# A nanobody against bacterial 3-dehydroquinate dehydratase

The surface this nanobody covers on bacterial 3-dehydroquinate dehydratase has three main parts: the N-terminal segment, one face of a helix, and the strand that follows that helix.

Target sequence: MNGAFDMTKVLVVHGAGINMRGKFQVEIFGTATMDDYTKQINEYASALGVEVEIFHSNIEGEVINKFYEAHEEGFDGAIINPAGYSSGHPALAAAITQVSFPTIEVHISNPAARGGSSEIAPACKGVITGFGLFGYNIALKGILDMSS

Starting nanobody: QVQLVESGGGSVQAGGSLRLSCVASGDTSSIAAIGWFRQAPGKEREGVAALNLIRDTTYYADSVKGRFTVSLDNAKNTVYLQMNSLKPEDTALYYCAANVAVIDESGYSKIKEYWGQGTQVTVSA

In silico complex, binder last:
């Protein structure tokens, strides 16, 4: 049935520490909380006719399992804001590489401006940094274009 | 909420034509895709022709390509299925369906399906 309408479903993963947005490092990431992220992402997705599932865990294995579940359920793409998973997590990077759909990495700020880098980035189709919450809208549009 | 009302079904001899109409009402600005499905007795329901309004693409099942045309009149919120060169194997209950992007009670963007009641098309040999 779904082939005739060709609707897009996207997994959004928030990595380690995102649950403390709005409380920690406010001068870098702003005052928006994870609930605010969820609200804004769903508003972007709805305007684009995209279904999203948003998931956060501070336990790497749960994030890895979530990528594999999305693969088995036939998701069309993923967005990851890795935060604390940006370095030292080769198993997560491997999961992102192995699933059938592309993943776009998103950061609120620009880590490179602070000397940071991401070991998740090589597993992703693209990386968007420094646009605040609007980065999720850009990523959703990117996934939508790739699935056409 | 979206309501879909089909019309234009009926009986016709092979080689004939019919035009189905589907009038959409309610929150129609949120429709992401709309189109036609059919179910023949003893068979699974299949997609026939559909418009994806987000990607601006059109779908046709292989069995109807070149014979059927789906179109939209935005001013009337009406989707048409023009069925030409009809065959007995086109006999089925034809449904209008729409996918609507909504934010659910938990605040998540979901795709909801809306279906009409169906209109019968019968093609005799």
């Amino acid at each position: 049935m779904n082939g005739a309408f060709d609707m897009t479903k996207v997994l959004v993963v928030h990595g380690a520490g995102i649950n403390m947005r709005g409380k920690f490092q406010v001068e870098i990431f702003g005052t928006a909380t994870m609930d605010d992220y969820t609200k804004q992402i769903n508003e972007y997705a709805s305007a684009l006719g995209v279904e999203v599932e948003i998931f956060h865990s501070n336990i790497e294995g749960e994030v890895i399992n979530k990528f594999y579940e999305a693969h088995e359920e036939g998701f069309d793409g993923a967005i990851i804001n890795p935060a604390g998973y940006s370095s030292g997590h080769p198993a997560l990077a491997a999961a992102i590489t192995q699933v059938s759909f592309p993943t776009i990495e998103v950061h609120i700020s620009n880590p490179a401006a602070r000397g940071g880098s991401s070991e998740i980035a090589p597993a992703c189709k693209g990386v968007i940094t420094g646009f605040g919450l609007f980065g999720y809208n850009i990523a959703l549009k990117g996934i939508l274009d790739m699935s056409s | 909420q979206v309501q879909l009302v089909e019309s234009g079904g009926g009986s016709v001899q092979a080689g004939g034509s019919l035009r189905l109409s589907c009038v959409a009402s309610g929150d129609t600005s949120s429709i992401a895709a709309i189109g036609w499905f059919r179910q023949a007795p003893g068979k699974e329901r299949e997609g026939v022709a559909a418009l994806n309004l987000i990607r601006d693409t059109t779908y046709y099942a292989d069995s109807v390509k070149g014979r059927f045309t789906v179109s939209l009149d935005n001013a009337k919120n009406t989707v048409y299925l023009q069925m030409n060169s009809l065959k007995p194997e086109d006999t089925a209950l034809y449904y209008c369906a729409a996918n609507v992007a909504v934010i659910d009670e938990s605040g998540y963007s979901k795709i909801k399906e809306y279906w009409g009641q169906g209109t019968q098309v019968t093609v005799s040999a």

Numbering runs sequentially along each chain rather than by an antibody scheme. All structures and outcomes here are computed, so each ranking reflects a prediction and not an experiment.

In the starting design, our first running best, framework and CDR residues surround target Phe5, while CDR3 lies along the helix and strand.

## CDR2 and CDR3, from the N-terminal segment to the helix

Q: What happens if we change binder Arg55 to Thr in CDR2, together with Ala97 to Pro and Ala98 to Asp in CDR3?

A: The design ranks far worse, with no reliable placement on the target. Arg55 had formed a salt bridge with target Asp6 and hydrogen bonds to Thr8 and the backbones of Asp6 and Ser147. Ala97 had rested on target Phe5, which Ala98 only grazed. Lost polar contacts or a disturbed pocket could be responsible, but the changes cannot be separated.

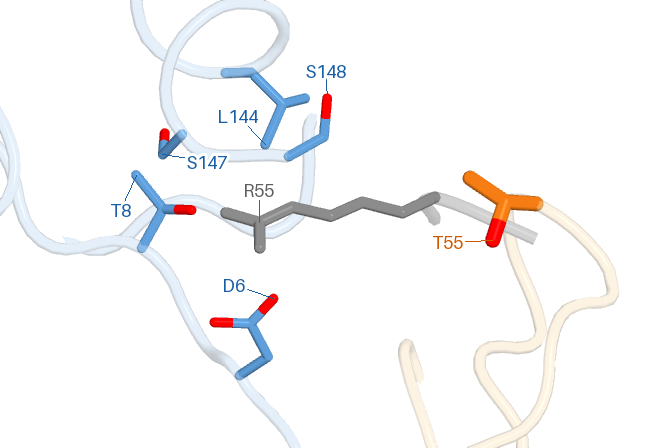
Arg55 to Thr, laid onto the earlier pose near target Asp6, Thr8 and Ser147, with the old side chain gray, the new one orange and target residues blue. Only one of the repeated predictions is pictured each time, with dashes for its possible hydrogen bonds; the discussion ignores those that don't recur across predictions.

Q: How does binder Ser109 to Leu, in CDR3, fare?

A: Far worse than the running best. Ser109 sits against target Asn42, Ala45 and Ser46. Its hydroxyl bonds to the backbones of target Ser46 and Val50, and its own backbone bonds to Asn42 and Val52. Leucine's side chain cannot hydrogen-bond, which may be why the pose becomes uncertain.

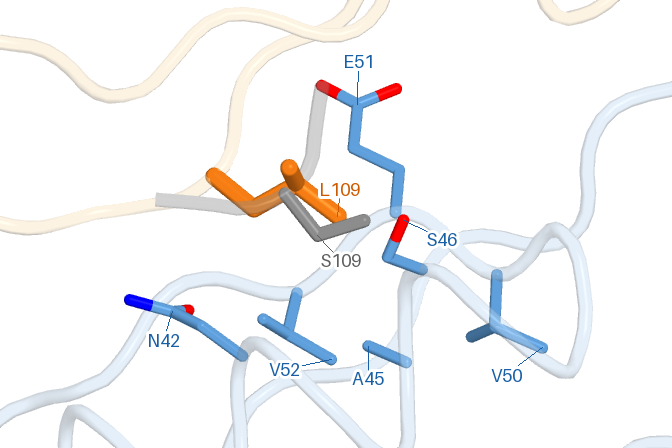
Ser109 to Leu, beside target Asn42, Ser46, Val50 and Val52.

Q: What about binder Asn52 to Gly, in CDR2?

A: This ranks far worse and yields no dependable complex. Asn52 had hydrogen-bonded to the backbone of target Phe5. Glycine removes that side chain and may also loosen the loop.

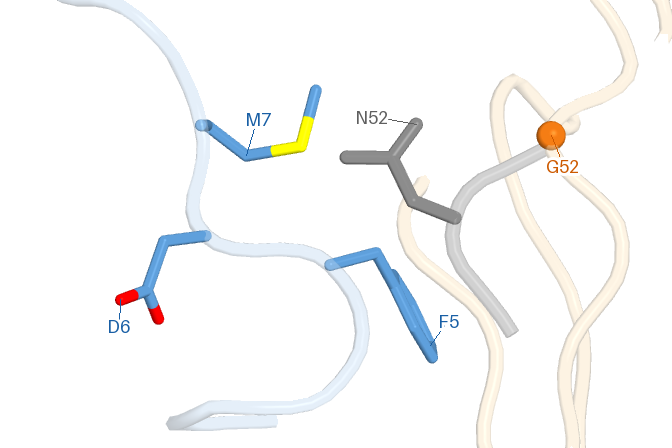
Asn52 to Gly, near target Phe5, Asp6 and Met7.

Q: Where does binder Ile103 to His, in CDR3, rank?

A: It ranks far worse. Isoleucine had lain against target Asn42 and Ser46, whereas the new design has no settled position. A rigid, polar ring may fit this helix face poorly.

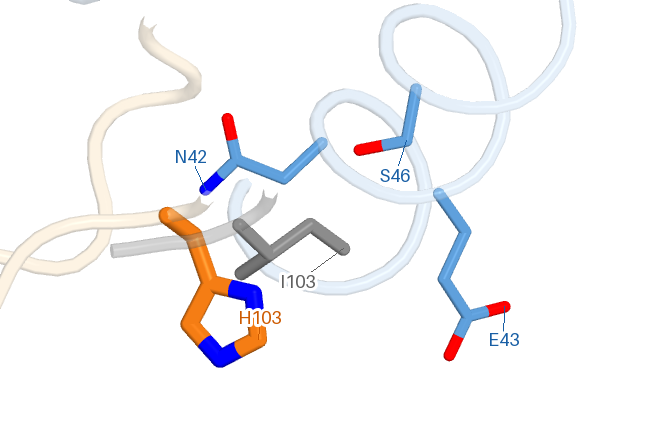
Ile103 to His, by target Asn42, Glu43 and Ser46.

Q: Suppose we change binder Ser109 to Ile?

A: The ranking is far worse, and the pose is unreliable. Like leucine, isoleucine puts branched hydrocarbon where serine had bonded to the backbones of target Ser46 and Val50, probably leaving those polar groups without a partner.

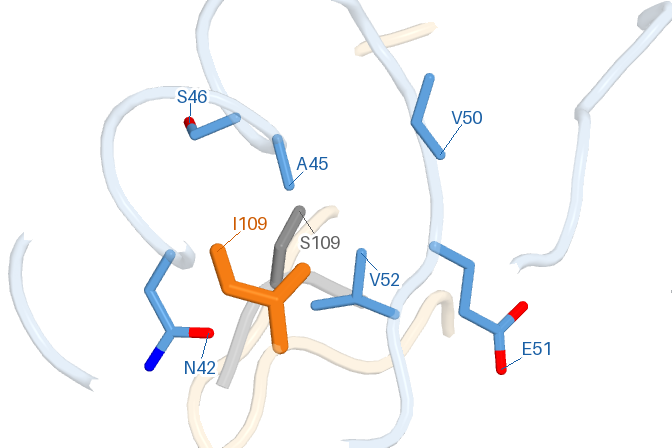
Ser109 to Ile, with target Ala45, Ser46 and Val50.

Q: And binder Ser109 to Asn?

A: This design ranks better and becomes the running best. Asn109 keeps serine's contacts except the hydrogen bond to target Ser46. Its neighbours gain contacts along the strand: binder Tyr108 touches target Val52, binder Lys110 bonds to that residue's backbone, and the backbone of binder Ile111 bonds to target Glu51.

These gains appear to outweigh losses in CDR2, including the Asn52 bond to target Phe5 and the Arg55 salt bridge to target Asp6. So the missing bond alone probably does not explain the earlier glycine result.

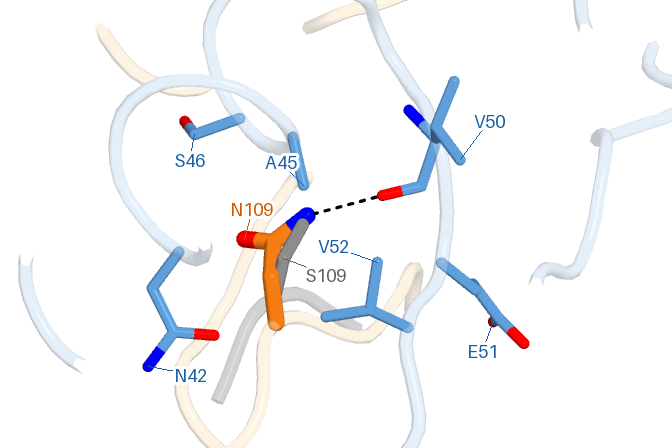
Ser109 to Asn, among target Asn42, Ala45, Ser46, Val50 and Val52.

## The helix face

Q: What comes of combining binder Thr58 to Ile in CDR2 with Ala101 to Lys and Ile103 to Arg in CDR3?

A: The combination ranks far worse. Thr58 had no consistent target contact, Ala101 brushed target Ser46, and Ile103 leaned on target Asn42. With no trustworthy new pose, the contacts do not reveal which change matters.

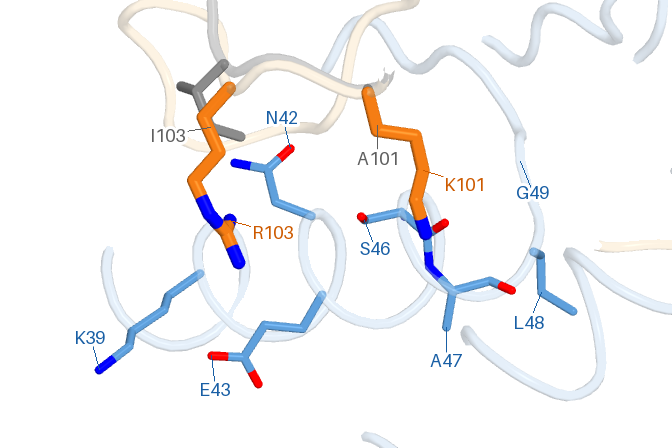
Ala101 to Lys and Ile103 to Arg, laid onto the earlier pose near target Asn42, Glu43 and Ser46.

Q: How does binder Ala101 to Arg do on its own?

A: It ranks better and is carried forward. Where alanine hardly reached target Ser46, arginine lies against it and bonds to its backbone. A long side chain tipped with hydrogen-bond donors plausibly suits the end of a helix, where carbonyls are exposed. Binder Arg55 also gains a bond to the backbone of target Leu48.

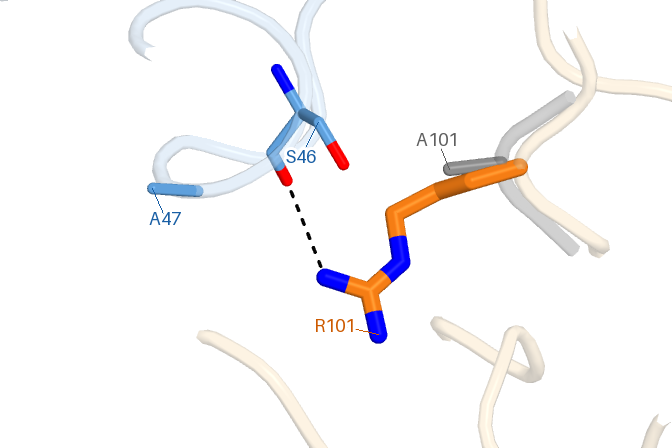
Ala101 to Arg, next to target Ser46 and Ala47.

Q: What if binder Ile54 to Leu, in CDR2, comes together with Ile103 to Arg and Tyr108 to Asn?

A: The design ranks better, and all three changes enter the running best. Leu54 only skims target Leu48, where isoleucine had made firmer contact, and Arg103 still meets target Asn42. Tyr108 had covered target Thr38 and Val52 through Ile54, bonding to the Ile54 backbone. The smaller Asn108 keeps Val52 and bonds to Asn42.

Binder Lys110 gains a salt bridge with target Glu53, although binder Asp104 now brings a like charge near that glutamate, and binder Asn109 stops packing against target Asn42. No single change can take the credit.

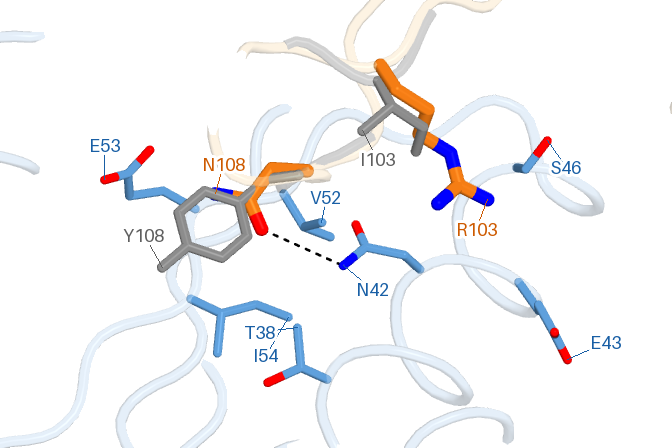
Tyr108 to Asn and Ile103 to Arg, with target Thr38, Asn42, Val52 and Ile54.

Q: What does binder Arg103 to Ser do?

A: It makes the design rank far worse. Arginine had reached target Asn42, but serine holds no lasting contact. The pose shifts, and binder Arg101 loses target Ser46. Reach seems to matter here, though the histidine result suggests that shape does too.

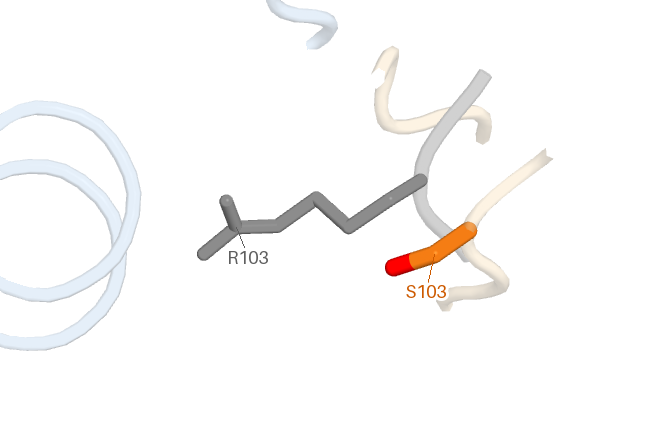
Arg103 to Ser, with the old binder laid onto the new pose and no target residue close enough to draw.

## The strand and its surroundings

Q: How does binder Lys110 to Tyr compare with the running best?

A: It ranks far worse, and its placement is uncertain. Lysine had rested on target Glu51, bonded to the Val52 backbone and paired with Glu53. Removing a positive charge between glutamates is a likely cost.

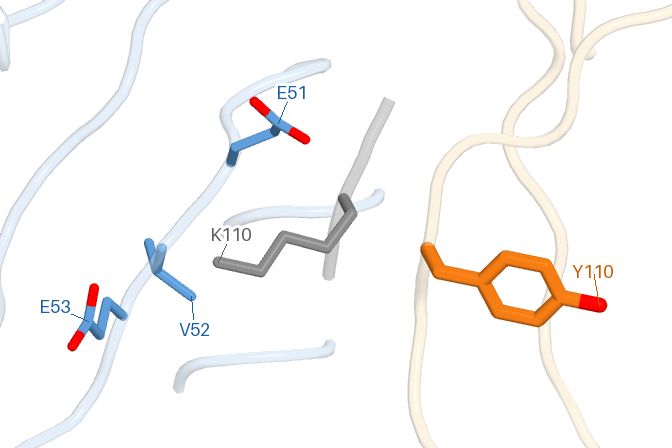
Lys110 to Tyr, alongside target Glu51, Val52 and Glu53.

Q: What follows from binder Leu54 to Lys and Tyr59 to Asn in CDR2, plus Ile111 to Leu in CDR3?

A: A far worse ranking, without a credible pose. Leu54 had lain near target Leu48 and Tyr59 on target Ala4. Ile111 had fitted against target Met7 and Glu51, its backbone bonding to the latter. Each change could upset nonpolar packing, but none is tested alone.

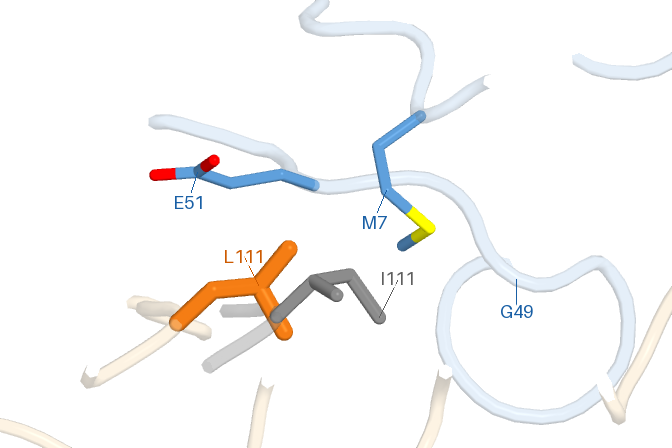
Ile111 to Leu, near target Met7, Gly49 and Glu51.

Q: Where would you place binder Asn108 to Phe?

A: It ranks far worse, and the complex is poorly defined. Asparagine had bonded to target Asn42 and touched Val52. Since earlier designs accommodate tyrosine, the lack of a polar group is a likelier cause than ring size.

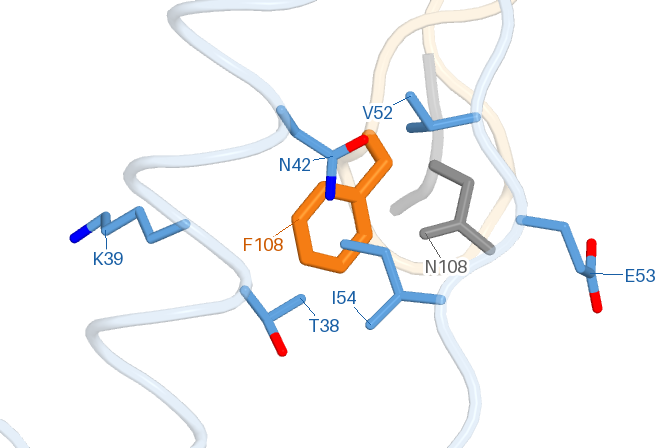
Asn108 to Phe, laid onto the earlier pose by target Asn42, Val52 and Ile54.

Q: In this setting, how does binder Asn109 to Leu fare?

A: Far worse, with no convincing pose. Leucine is close to asparagine in size but cannot supply its side-chain bond to the backbone of target Val50. That strengthens the inference that this site needs polarity.

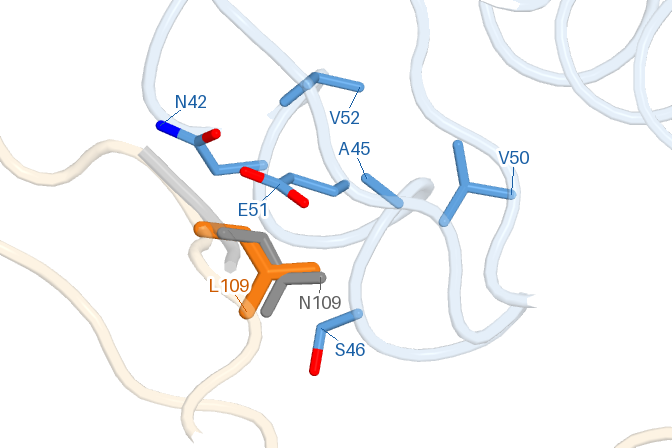
Asn109 to Leu, beside target Ala45, Ser46 and Val50.

Q: What about binder Asn108 to His?

A: Histidine ranks better and joins the running best. It gives up the bond to target Asn42 but spreads across target Val52, Glu53 and Ile54. A compact ring that remains polar may offer what phenylalanine cannot.

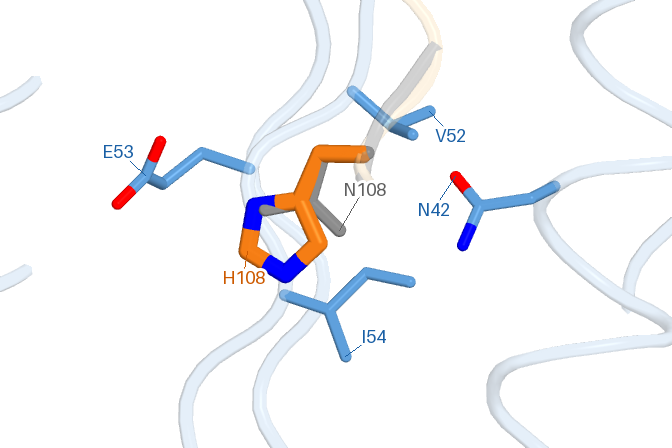
Asn108 to His, with target Asn42, Val52, Glu53 and Ile54.

Q: Suppose we change binder Arg101 to Leu?

A: The design ranks far worse. Leucine merely grazes target Ser46 and Gly49, and arginine's bond to the Ser46 backbone is gone. Binder His108 gains a bond to the backbone of target Ile54, but packing is lost elsewhere at target Leu48, Gly49 and Val52. Arginine's bond may therefore help seat the wider interface.

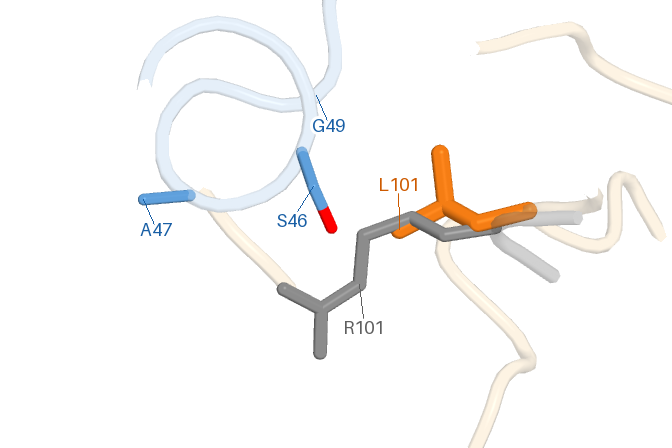
Arg101 to Leu, near target Ser46, Ala47 and Gly49.

Q: And how does binder His108 to Arg rank?

A: Far worse than the running best. Histidine had covered target Val52 through Ile54, while arginine gives no reliable pose to inspect. Its long, charged chain may fit poorly here, despite the nearby target Glu53.

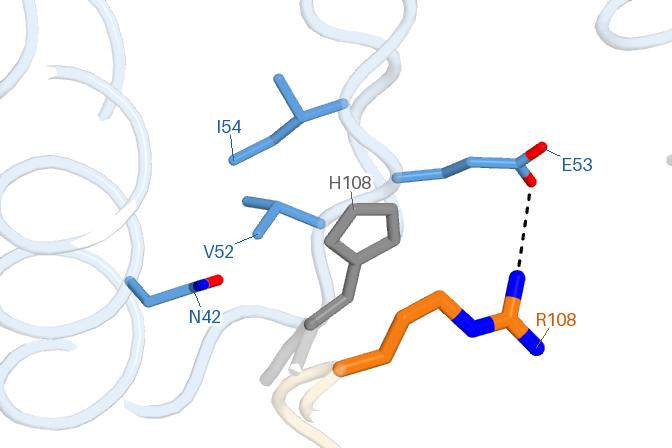
His108 to Arg, by target Val52, Glu53 and Ile54.

## The whole interface

The best design overall carries Ile54 to Leu, Ala101 to Arg, Ile103 to Arg, Tyr108 to His and Ser109 to Asn. It ranks far better than the start, and its interface is predicted with confidence.

Final nanobody: QVQLVESGGGSVQAGGSLRLSCVASGDTSSIAAIGWFRQAPGKEREGVAALNLLRDTTYYADSVKGRFTVSLDNAKNTVYLQMNSLKPEDTALYYCAANVRVRDESGHNKIKEYWGQGTQVTVSA

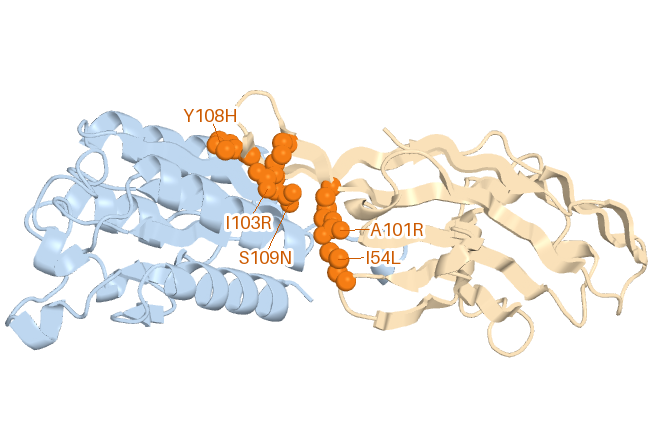
The final complex, with the target pale blue, the binder pale orange and side chains that differ from the start as orange spheres.

What does this target want from a binder? The predictions favor a CDR3 that follows the helix and strand, hydrogen-bonding to their backbone. That means asparagine at binder position 109, a long donor such as arginine at 101, and arginine or isoleucine at 103 to reach target Asn42. Along the strand they favor a compact polar ring at 108 and lysine at 110, facing target Glu53.

The best design also keeps binder Ile111 against target Met7, and the pocket of binder Ala33, Phe37, Ala50, Ala97 and Asn99 around target Phe5, although none of these is tested alone.

The predictions argue against branched nonpolar side chains at binder position 109, leucine at 101, serine or histidine at 103, phenylalanine or arginine at 108, tyrosine at 110 and glycine at 52.